# Shaping a minibinder for a TetR-family regulator

The target is a TetR-family transcriptional regulator from Thermoactinomycetaceae, possibly just one domain of the protein. The binding site is mostly helical, with aromatic and other hydrophobic side chains set among charged ones.

Target sequence: MTKHQERSSITLRKIKDAGLCLFARHGYHATSIDEIMREAGYTKGAFYGHFKSKEELFLAIMDERMLKHQTEIMDSFWVHEDDGLKTVSHHLEYILQQAQDDSWASIYFEFLANTRRNPEVQKKLAYMYSKWREFVIGFFQSLQDKGLIQINMDIQLLSATVIALFDGFNIQSYVDPNEDSRKHIQIISHLLGVTP

The starting binder has 85 residues: MISEEMVKELKKEVDIMLSDVPPDNLKELKEQYDRYKKALEELLALLEEAPKNGEGGSPLSFALNFMINRLETAIYKAEIKIENQ

Co-folded model of the target and the binder:
């Protein structure tokens, strides 16, 4: 990696971190590019060197979070597997916890509401969802091939359904702080046919 | 023979290749990503030709598919940037 590439990577990370921080603090809609760049310590011109819009920044933050979660799940897969229930429960709990970190769920739902009439954003979101579905399918297939779960239904449909259930859990937990989403992990584990 | 160590090294190479800042020559970069993706697809095909024996699937296949999907995403992003130039 060249020194130019190193400085660009640091700048990009600082812009993403500032964006996420301010979106969590002030809301997506109320946060301006000027505020983000002031928080990151760079000029507004530096923003346009990386992104053409605030929407593009948010999608980059989302992509980075998805990659981080996928990488952590993948890396845990190299570690020995003791117990199917424990393994599945840990991964599901991890995913639920990440949605609550940095107020992510609330920012994400606000973003969707603010961009519902933007077909370019919707196309990119649909692509990102398809990639997340492919990952979840591969993950469940790998657990099944290891004998940790046993799926008795269409794996593609089940994977998409599990993703949809997590979105629903996040909405309910956002609305009702007394909702314990961990109870729903038991149902998902049952649907996956977790083996002892 | 495809090993866990080989796949971990390939993952490091993919991580380096997909650094956050794209270089100036997007067309050449896209071609590089596509060549690497095709090489990974060939390795995956070889791995999946091996007989399954009920000991479960290979985490190697999951990891190779993950890398392929990352390269597909990078190609998609490069195509969008080329269209916008």
């Amino acid at each position: 990696m060249t020194k130019h590439q190193e400085r660009s990577s640091i700048t990009l990370r600082k812009i993403k971190d500032a964006g996420l921080c301010l979106f969590a603090r002030h809301g997506y809609h109320a946060t301006s590019i000027d505020e983000i760049m002031r928080e990151a310590g760079y000029t507004k011109g530096a923003f346009y060197g990386h992104f053409k819009s605030k929407e593009e920044l948010f999608l980059a933050i989302m992509d980075e979070r998805m990659l981080k979660h996928q990488t952590e799940i993948m890396d845990s897969f190299w570690v020995h597997e003791d117990d199917g229930l424990k393994t599945v429960s840990h991964h599901l709990e991890y995913i639920l916890q990440q949605a609550q970190d940095d107020s992510w769920a609330s920012i994400y739902f606000e973003f969707l509401a603010n961009t519902r009439r933007n077909p370019e954003v919707q196309k990119k979101l649909a692509y990102m969802y398809s990639k997340w579905r492919e990952f979840v399918i591969g993950f469940f297939q790998s657990l099944q091939d290891k004998g940790l779960i046993q799926i008795n239904m269409d794996i593609q449909l089940l994977s998409a359904t599990v993703i949809a259930l997590f979105d629903g859990f996040n909405i309910q937990s956002y609305v009702d702080p007394n909702e314990d989403s961990r109870k729903h992990i038991q149902i998902i584990s049952h649907l996956l046919g977790v083996t002892p | 023979m495809i090993s866990e160590e080989m796949v971990k090294e390939l993952k490091k190479e993919v991580d380096i290749m997909l650094s956050d800042v794209p270089p100036d020559n997007l067309k050449e970069l896209k071609e590089q990503y596509d060549r690497y993706k095709k090489a990974l697809e060939e390795l995956l095909a070889l791995l999946e030709e091996a007989p399954k024996n009920g000991e479960g699937g290979s985490p190697l296949s999951f990891a190779l598919n993950f890398m392929i999907n990352r390269l597909e995403t990078a190609i998609y992003k490069a195509e969008i940037k080329i269209e916008n130039q």

All structures and outcomes here are computed, so they describe predicted interface quality that no experiment has checked. Each variant is built on, and compared with, the working design, meaning the best one so far.

## Helices 1 and 3 around the target's Met74 and Trp78

The first variant puts tyrosine in place of Lys8, isoleucine in place of Lys11 and tyrosine in place of Phe62. Lys8 lies against target Trp78, Lys11 grazes Thr71 and Asp75, and Phe62 sits in a target pocket of Met74, Phe77, Phe135, Gly138, Phe139 and Ser142. The variant ranks far lower, with no reliable binding pose. A hydroxyl may suit that greasy pocket poorly, though any of the mutations could be responsible.

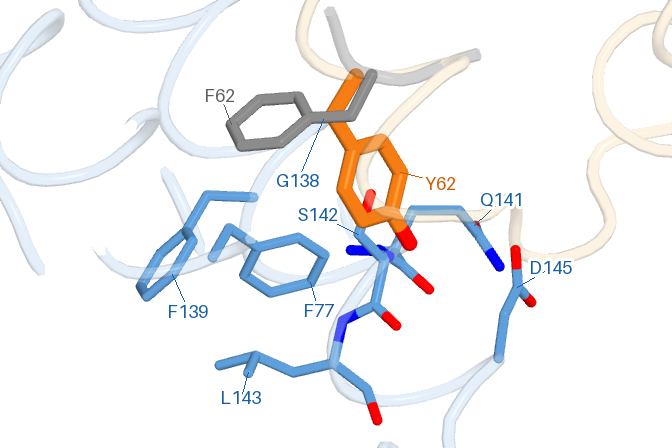
Tyrosine in place of Phe62, laid onto the earlier pose near Phe77, Gly138 and Phe139, with the old side chain gray, the new one orange and target residues blue. The close-ups each come from a single predicted structure, whose polar contacts are dashed; some don't hold up in repeat predictions, and the text doesn't count them.

Next come histidine in place of Pro59, tyrosine in place of Phe66 and arginine in place of Tyr76. On the target, Pro59 touches Phe77 and Lys146, Phe66 touches Leu67, Gln70, Met74 and Phe135, and Tyr76 touches Tyr127. Together these are expected to reduce affinity. Tyr66 hydrogen-bonds to target Thr71 but leaves Leu67, while His59 adds Trp78 and Arg76 keeps Tyr127. Greater polarity at hydrophobic contacts may be the cost.

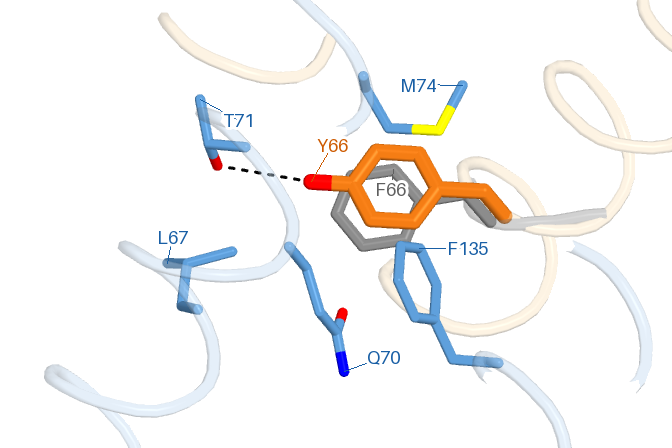
Tyrosine in place of Phe66, with target Leu67, Thr71, Met74 and Phe135.

Glycine in place of Glu4, isoleucine in place of Val7 and phenylalanine in place of Ala63 alter residues that all meet target Trp78; Ala63 also meets Met74. This design ranks lower. Ile7 and Phe63 keep those partners, but Gly4 and the binder's Lys8 lose Trp78. Glycine may loosen the helix, or the added bulk may crowd it.

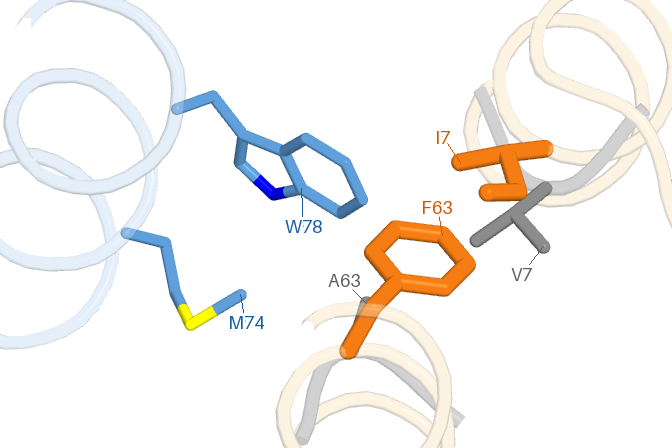
Phenylalanine in place of Ala63 and isoleucine in place of Val7, beside target Met74 and Trp78.

Alanine goes in place of both Ser19, which brushes target Met1, and the pocket residue Phe62. Affinity is expected to fall. Ala19 still brushes Met1, but Ala62 only skims the pocket. The vacated space probably outweighs a new hydrogen bond from binder Asn69 to the backbone of target Lys131.

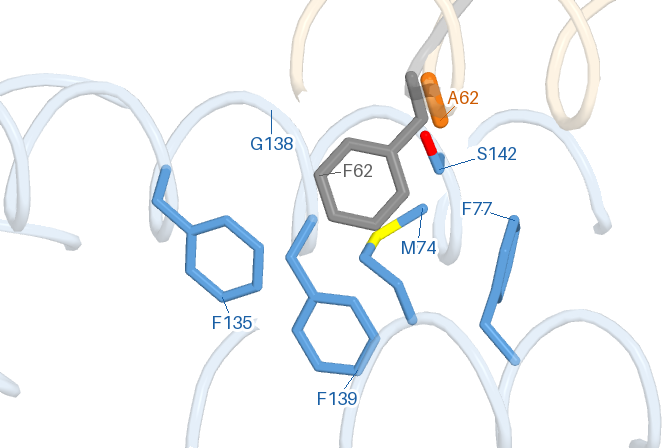
Alanine in place of Phe62, among target Met74, Phe77, Phe135 and Phe139.

Another variant has lysine in place of Glu4, beside target Trp78, and isoleucine in place of Pro59, beside Phe77 and Lys146. It ranks higher and becomes the working design. Lys4 keeps Trp78 and forms a salt bridge with target Glu81, while Ile59 trades Lys146 for Trp78. Complementary charge and better coverage of the aromatic rings could both contribute.

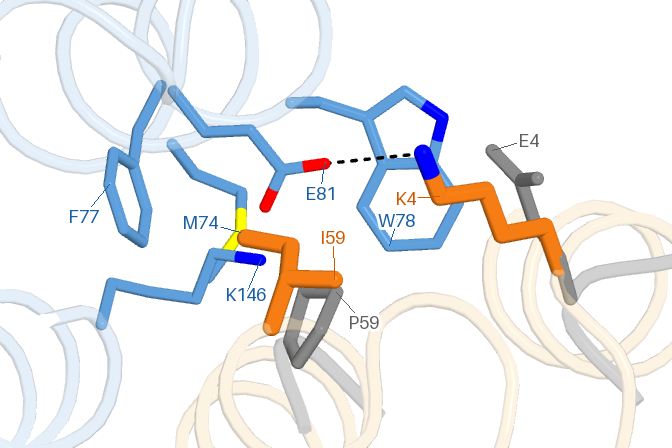
Isoleucine in place of Pro59 and lysine in place of Glu4, near target Phe77, Trp78 and Glu81.

## The binder's loop and the face toward target Tyr127

Valine in place of Pro22, isoleucine in place of Arg70 and phenylalanine in place of Tyr76 change a faint contact with target Gln5 and firmer ones with Leu67 and Tyr127, respectively. The expected loss of affinity is large. Val22 leaves Gln5, yet Ile70 keeps Leu67 and Phe76 adds Lys123 to Tyr127. Binder Ser58 and Leu60 lose packing elsewhere, but the contacts do little to explain so big a drop.

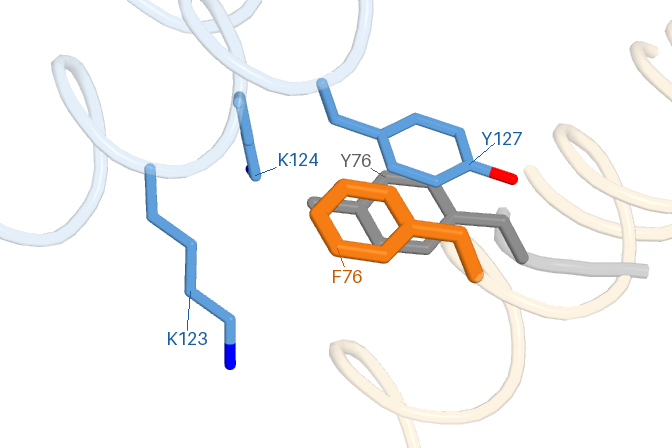
Phenylalanine in place of Tyr76, with target Lys123, Lys124 and Tyr127.

The next set is isoleucine in place of Phe66, leucine in place of Glu72 and glutamate in place of Asn84. Phe66 covers the target patch around Met74 and Phe135, and Asn84 grazes Lys52. Glu72 makes a salt bridge with target Lys131 and a backbone hydrogen bond with Tyr127, though it lies near the like-charged Glu134. The result ranks far lower and has no dependable pose. Losing a broad ring and a charge pair together is a plausible cause.

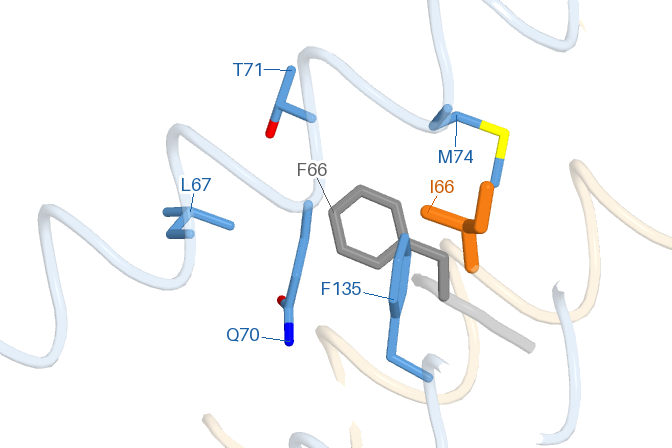
Isoleucine in place of Phe66, laid onto the earlier pose near target Leu67, Met74 and Phe135.

Glutamate returns in place of Lys4, with serine in place of Val7 and threonine in place of Val21. Lys4 and Val7 flank target Trp78, Lys4 pairs with Glu81, and Val21 lightly meets Gln5 and Ser9. Affinity is expected to drop sharply, and the complex cannot be modelled with confidence. The starting design docks with Glu4, so the charge reversal alone seems an incomplete explanation; serine also removes hydrophobic cover from Trp78.

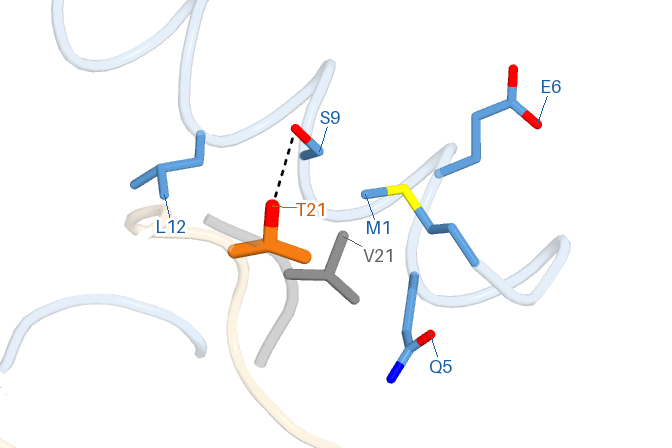
Threonine in place of Val21, near target Gln5, Ser9 and Leu12.

Asparagine goes in place of Val21, and glutamine in place of both Pro22 and Tyr76. The loop pair skims the target's first helix, and Tyr76 rests on Tyr127. This combination ranks far lower. The loop contacts stay faint, and Gln76 hydrogen-bonds to target Tyr127 while binder Glu72 loses its bond to that residue. The new bond may be a poor substitute for ring-to-ring packing.

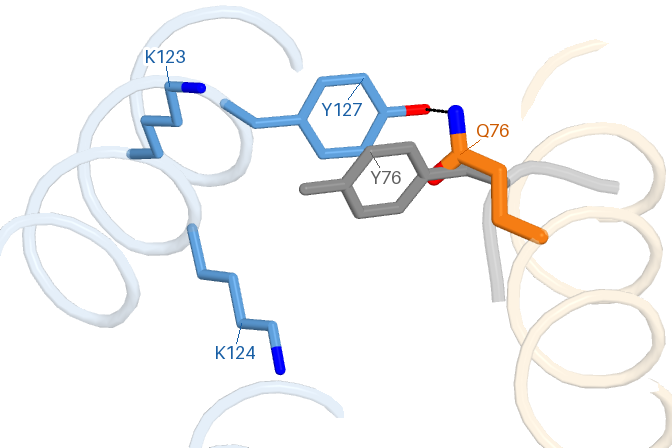
Glutamine in place of Tyr76, beside target Lys123, Lys124 and Tyr127.

Threonine in place of Pro22, just within reach of target Gln5, is paired with tryptophan in place of Leu60, which leans on Trp78. The pair is expected to reduce affinity. Thr22 sits more firmly on Gln5 and Trp60 keeps Trp78, but binder Ala63 loses target Met74 and Phe66 loses Thr71. The larger ring may nudge helix 3 out of position.

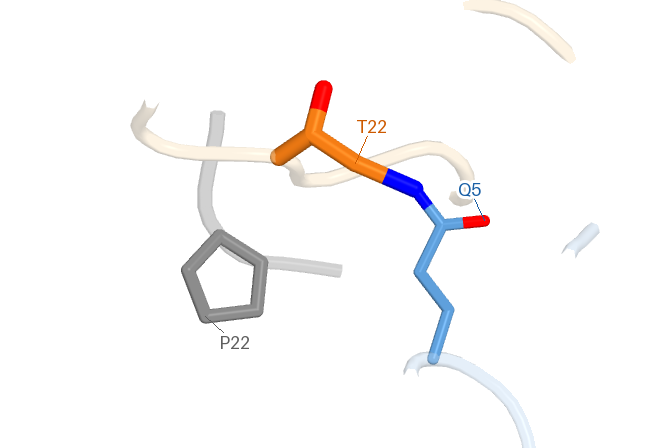
Threonine in place of Pro22 near target Gln5, with the old binder laid onto the new pose.

## The middle of helix 3

Tyrosine in place of Phe62 and methionine in place of Phe66 change both rings that meet target Met74 and Phe135. The variant ranks far lower, without a trustworthy pose. Both variants carrying Tyr62 behave this way, which suggests an unwelcome hydroxyl, though neither isolates it.

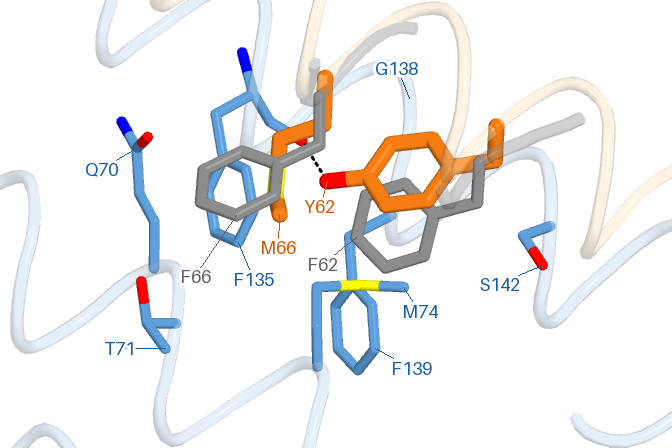
Tyrosine in place of Phe62 and methionine in place of Phe66, with target Met74, Phe135 and Phe139.

Tryptophan in place of Phe66 comes with tyrosine in place of Arg70 and alanine in place of Glu72. The old residues contact the target's Met74 patch, Leu67 and Lys131, respectively. A reduction in affinity is expected. Both new rings hydrogen-bond to target Gln70, but Ala72 makes no lasting contact. Losing its links to Lys131 and Tyr127 may outweigh the gains.

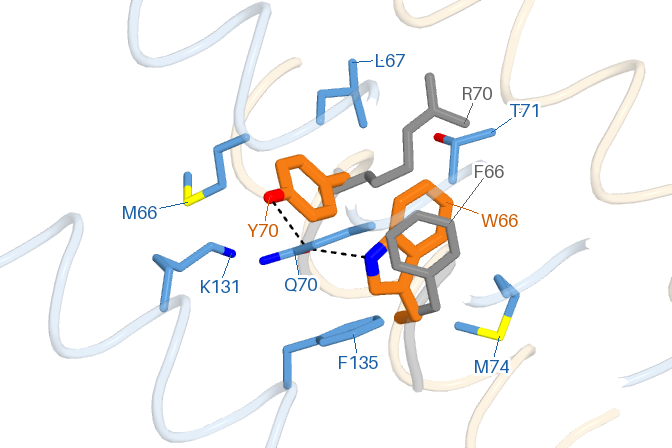
Tryptophan in place of Phe66 and tyrosine in place of Arg70, near target Leu67, Gln70 and Lys131.

Glutamine in place of Arg70 and tyrosine in place of Glu72 revisit the contacts with target Leu67, Tyr127 and Lys131. These rank far lower. The glutamine keeps Leu67, but Tyr72 finds no steady partner, and binder Asn69 loses its hydrogen bond to target Glu134. This polar network again appears to matter.

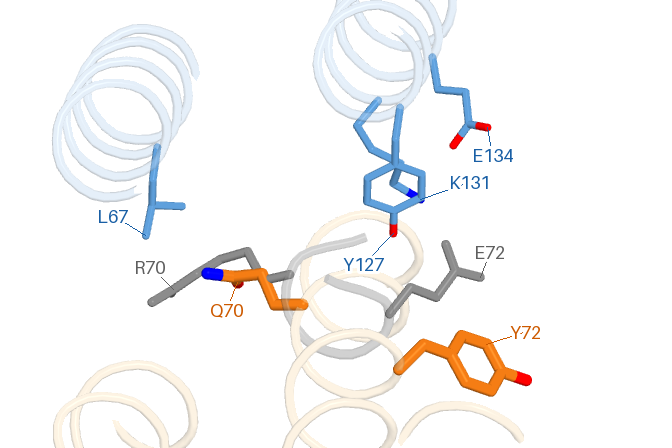
Tyrosine in place of Glu72 and glutamine in place of Arg70, with target Leu67, Tyr127, Lys131 and Glu134.

## The rim and the hydrophobic center

Leucine goes in place of Asp15, valine in place of Leu18 and leucine in place of Ile80. The first two have no stable target contact, and Ile80 grazes target Lys124. The trio is expected to enhance affinity and joins the working design. Leu15 and Leu80 only brush target Leu67 and Lys124, and Val18 stays clear. However, binder Arg70 gains a salt bridge with target Asp63 and a hydrogen bond to Gln70, so the benefit may be indirect.

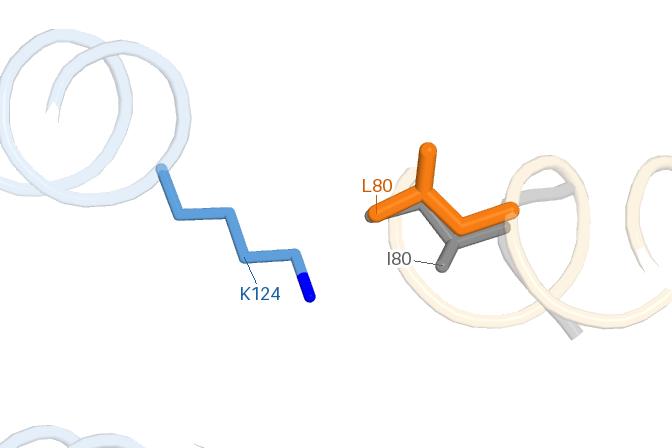
Leucine in place of Ile80, beside target Lys124.

Glutamine in place of Lys11 and asparagine in place of Lys77 replace residues now forming salt bridges with target Asp75 and Asp63. With them comes tryptophan in place of Phe66, on the Met74 patch. This variant ranks higher and is carried forward. Gln11 hydrogen-bonds to target Asp75 and Trp78, Asn77 to Lys124, and Trp66 to Gln70 while covering Thr71, Met74 and Phe135. The indole plausibly offers both packing and a polar partner. Unlike the earlier Trp66 variant, this one retains Arg70 and Glu72, though no single mutation can take the credit.

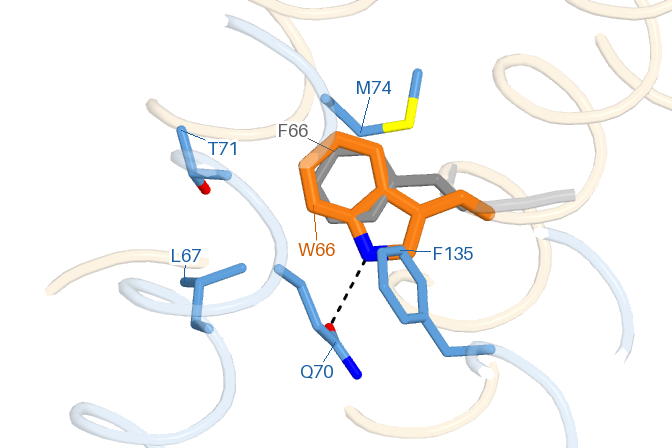
Tryptophan in place of Phe66, with target Gln70, Thr71, Met74 and Phe135.

Asparagine goes in place of Asp24, which hydrogen-bonds to target His4. Methionine goes in place of both Ile59, on target Phe77 and Trp78, and Phe62, in the pocket. The design ranks lower. Asn24 loses its bond, Met59 adds Glu81, and Met62 keeps most of the pocket but misses Phe77. A flexible chain may fill that space less well than a ring.

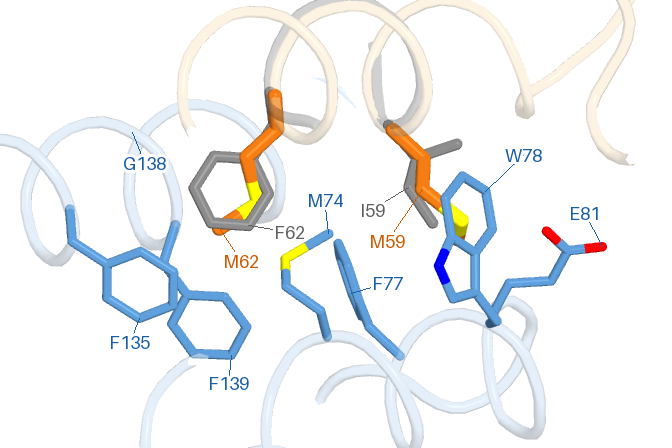
Methionine in place of Phe62 and Ile59, near target Met74, Phe77, Trp78 and Phe135.

## What the target asks of a binder

The best design carries Lys4, Gln11, Leu15, Val18, Ile59, Trp66, Asn77 and Leu80. It ranks far higher than the start and has a confidently predicted interface.

Final sequence: MISKEMVKELQKEVLIMVSDVPPDNLKELKEQYDRYKKALEELLALLEEAPKNGEGGSILSFALNWMINRLETAIYNAELKIENQ

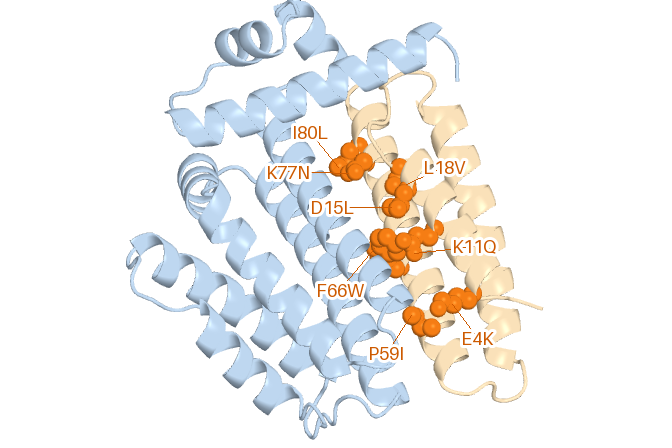
The final complex, with the target pale blue, the binder pale orange and side chains that differ from the start as orange spheres.

The predictions favor a hydrophobic center: binder Phe62 in the pocket by target Phe135 and Phe139, and a broad ring at 66, where tryptophan can also bond to Gln70. Around target Trp78, they favor modest nonpolar side chains in binder Val7, Ile59, Leu60 and Ala63, with Gln11 supplying a hydrogen bond.

Farther out, they favor matched partners: binder Lys4 with target Glu81, Arg70 with Asp63, Glu72 with Lys131, and Tyr76 against Tyr127.

Because mutations come in groups, the cautions are tentative. The predictions argue against shrinking or hydroxylating the binder's Phe62, adding bulk at 60 or 63, and replacing Pro22, Arg70, Glu72 or Tyr76.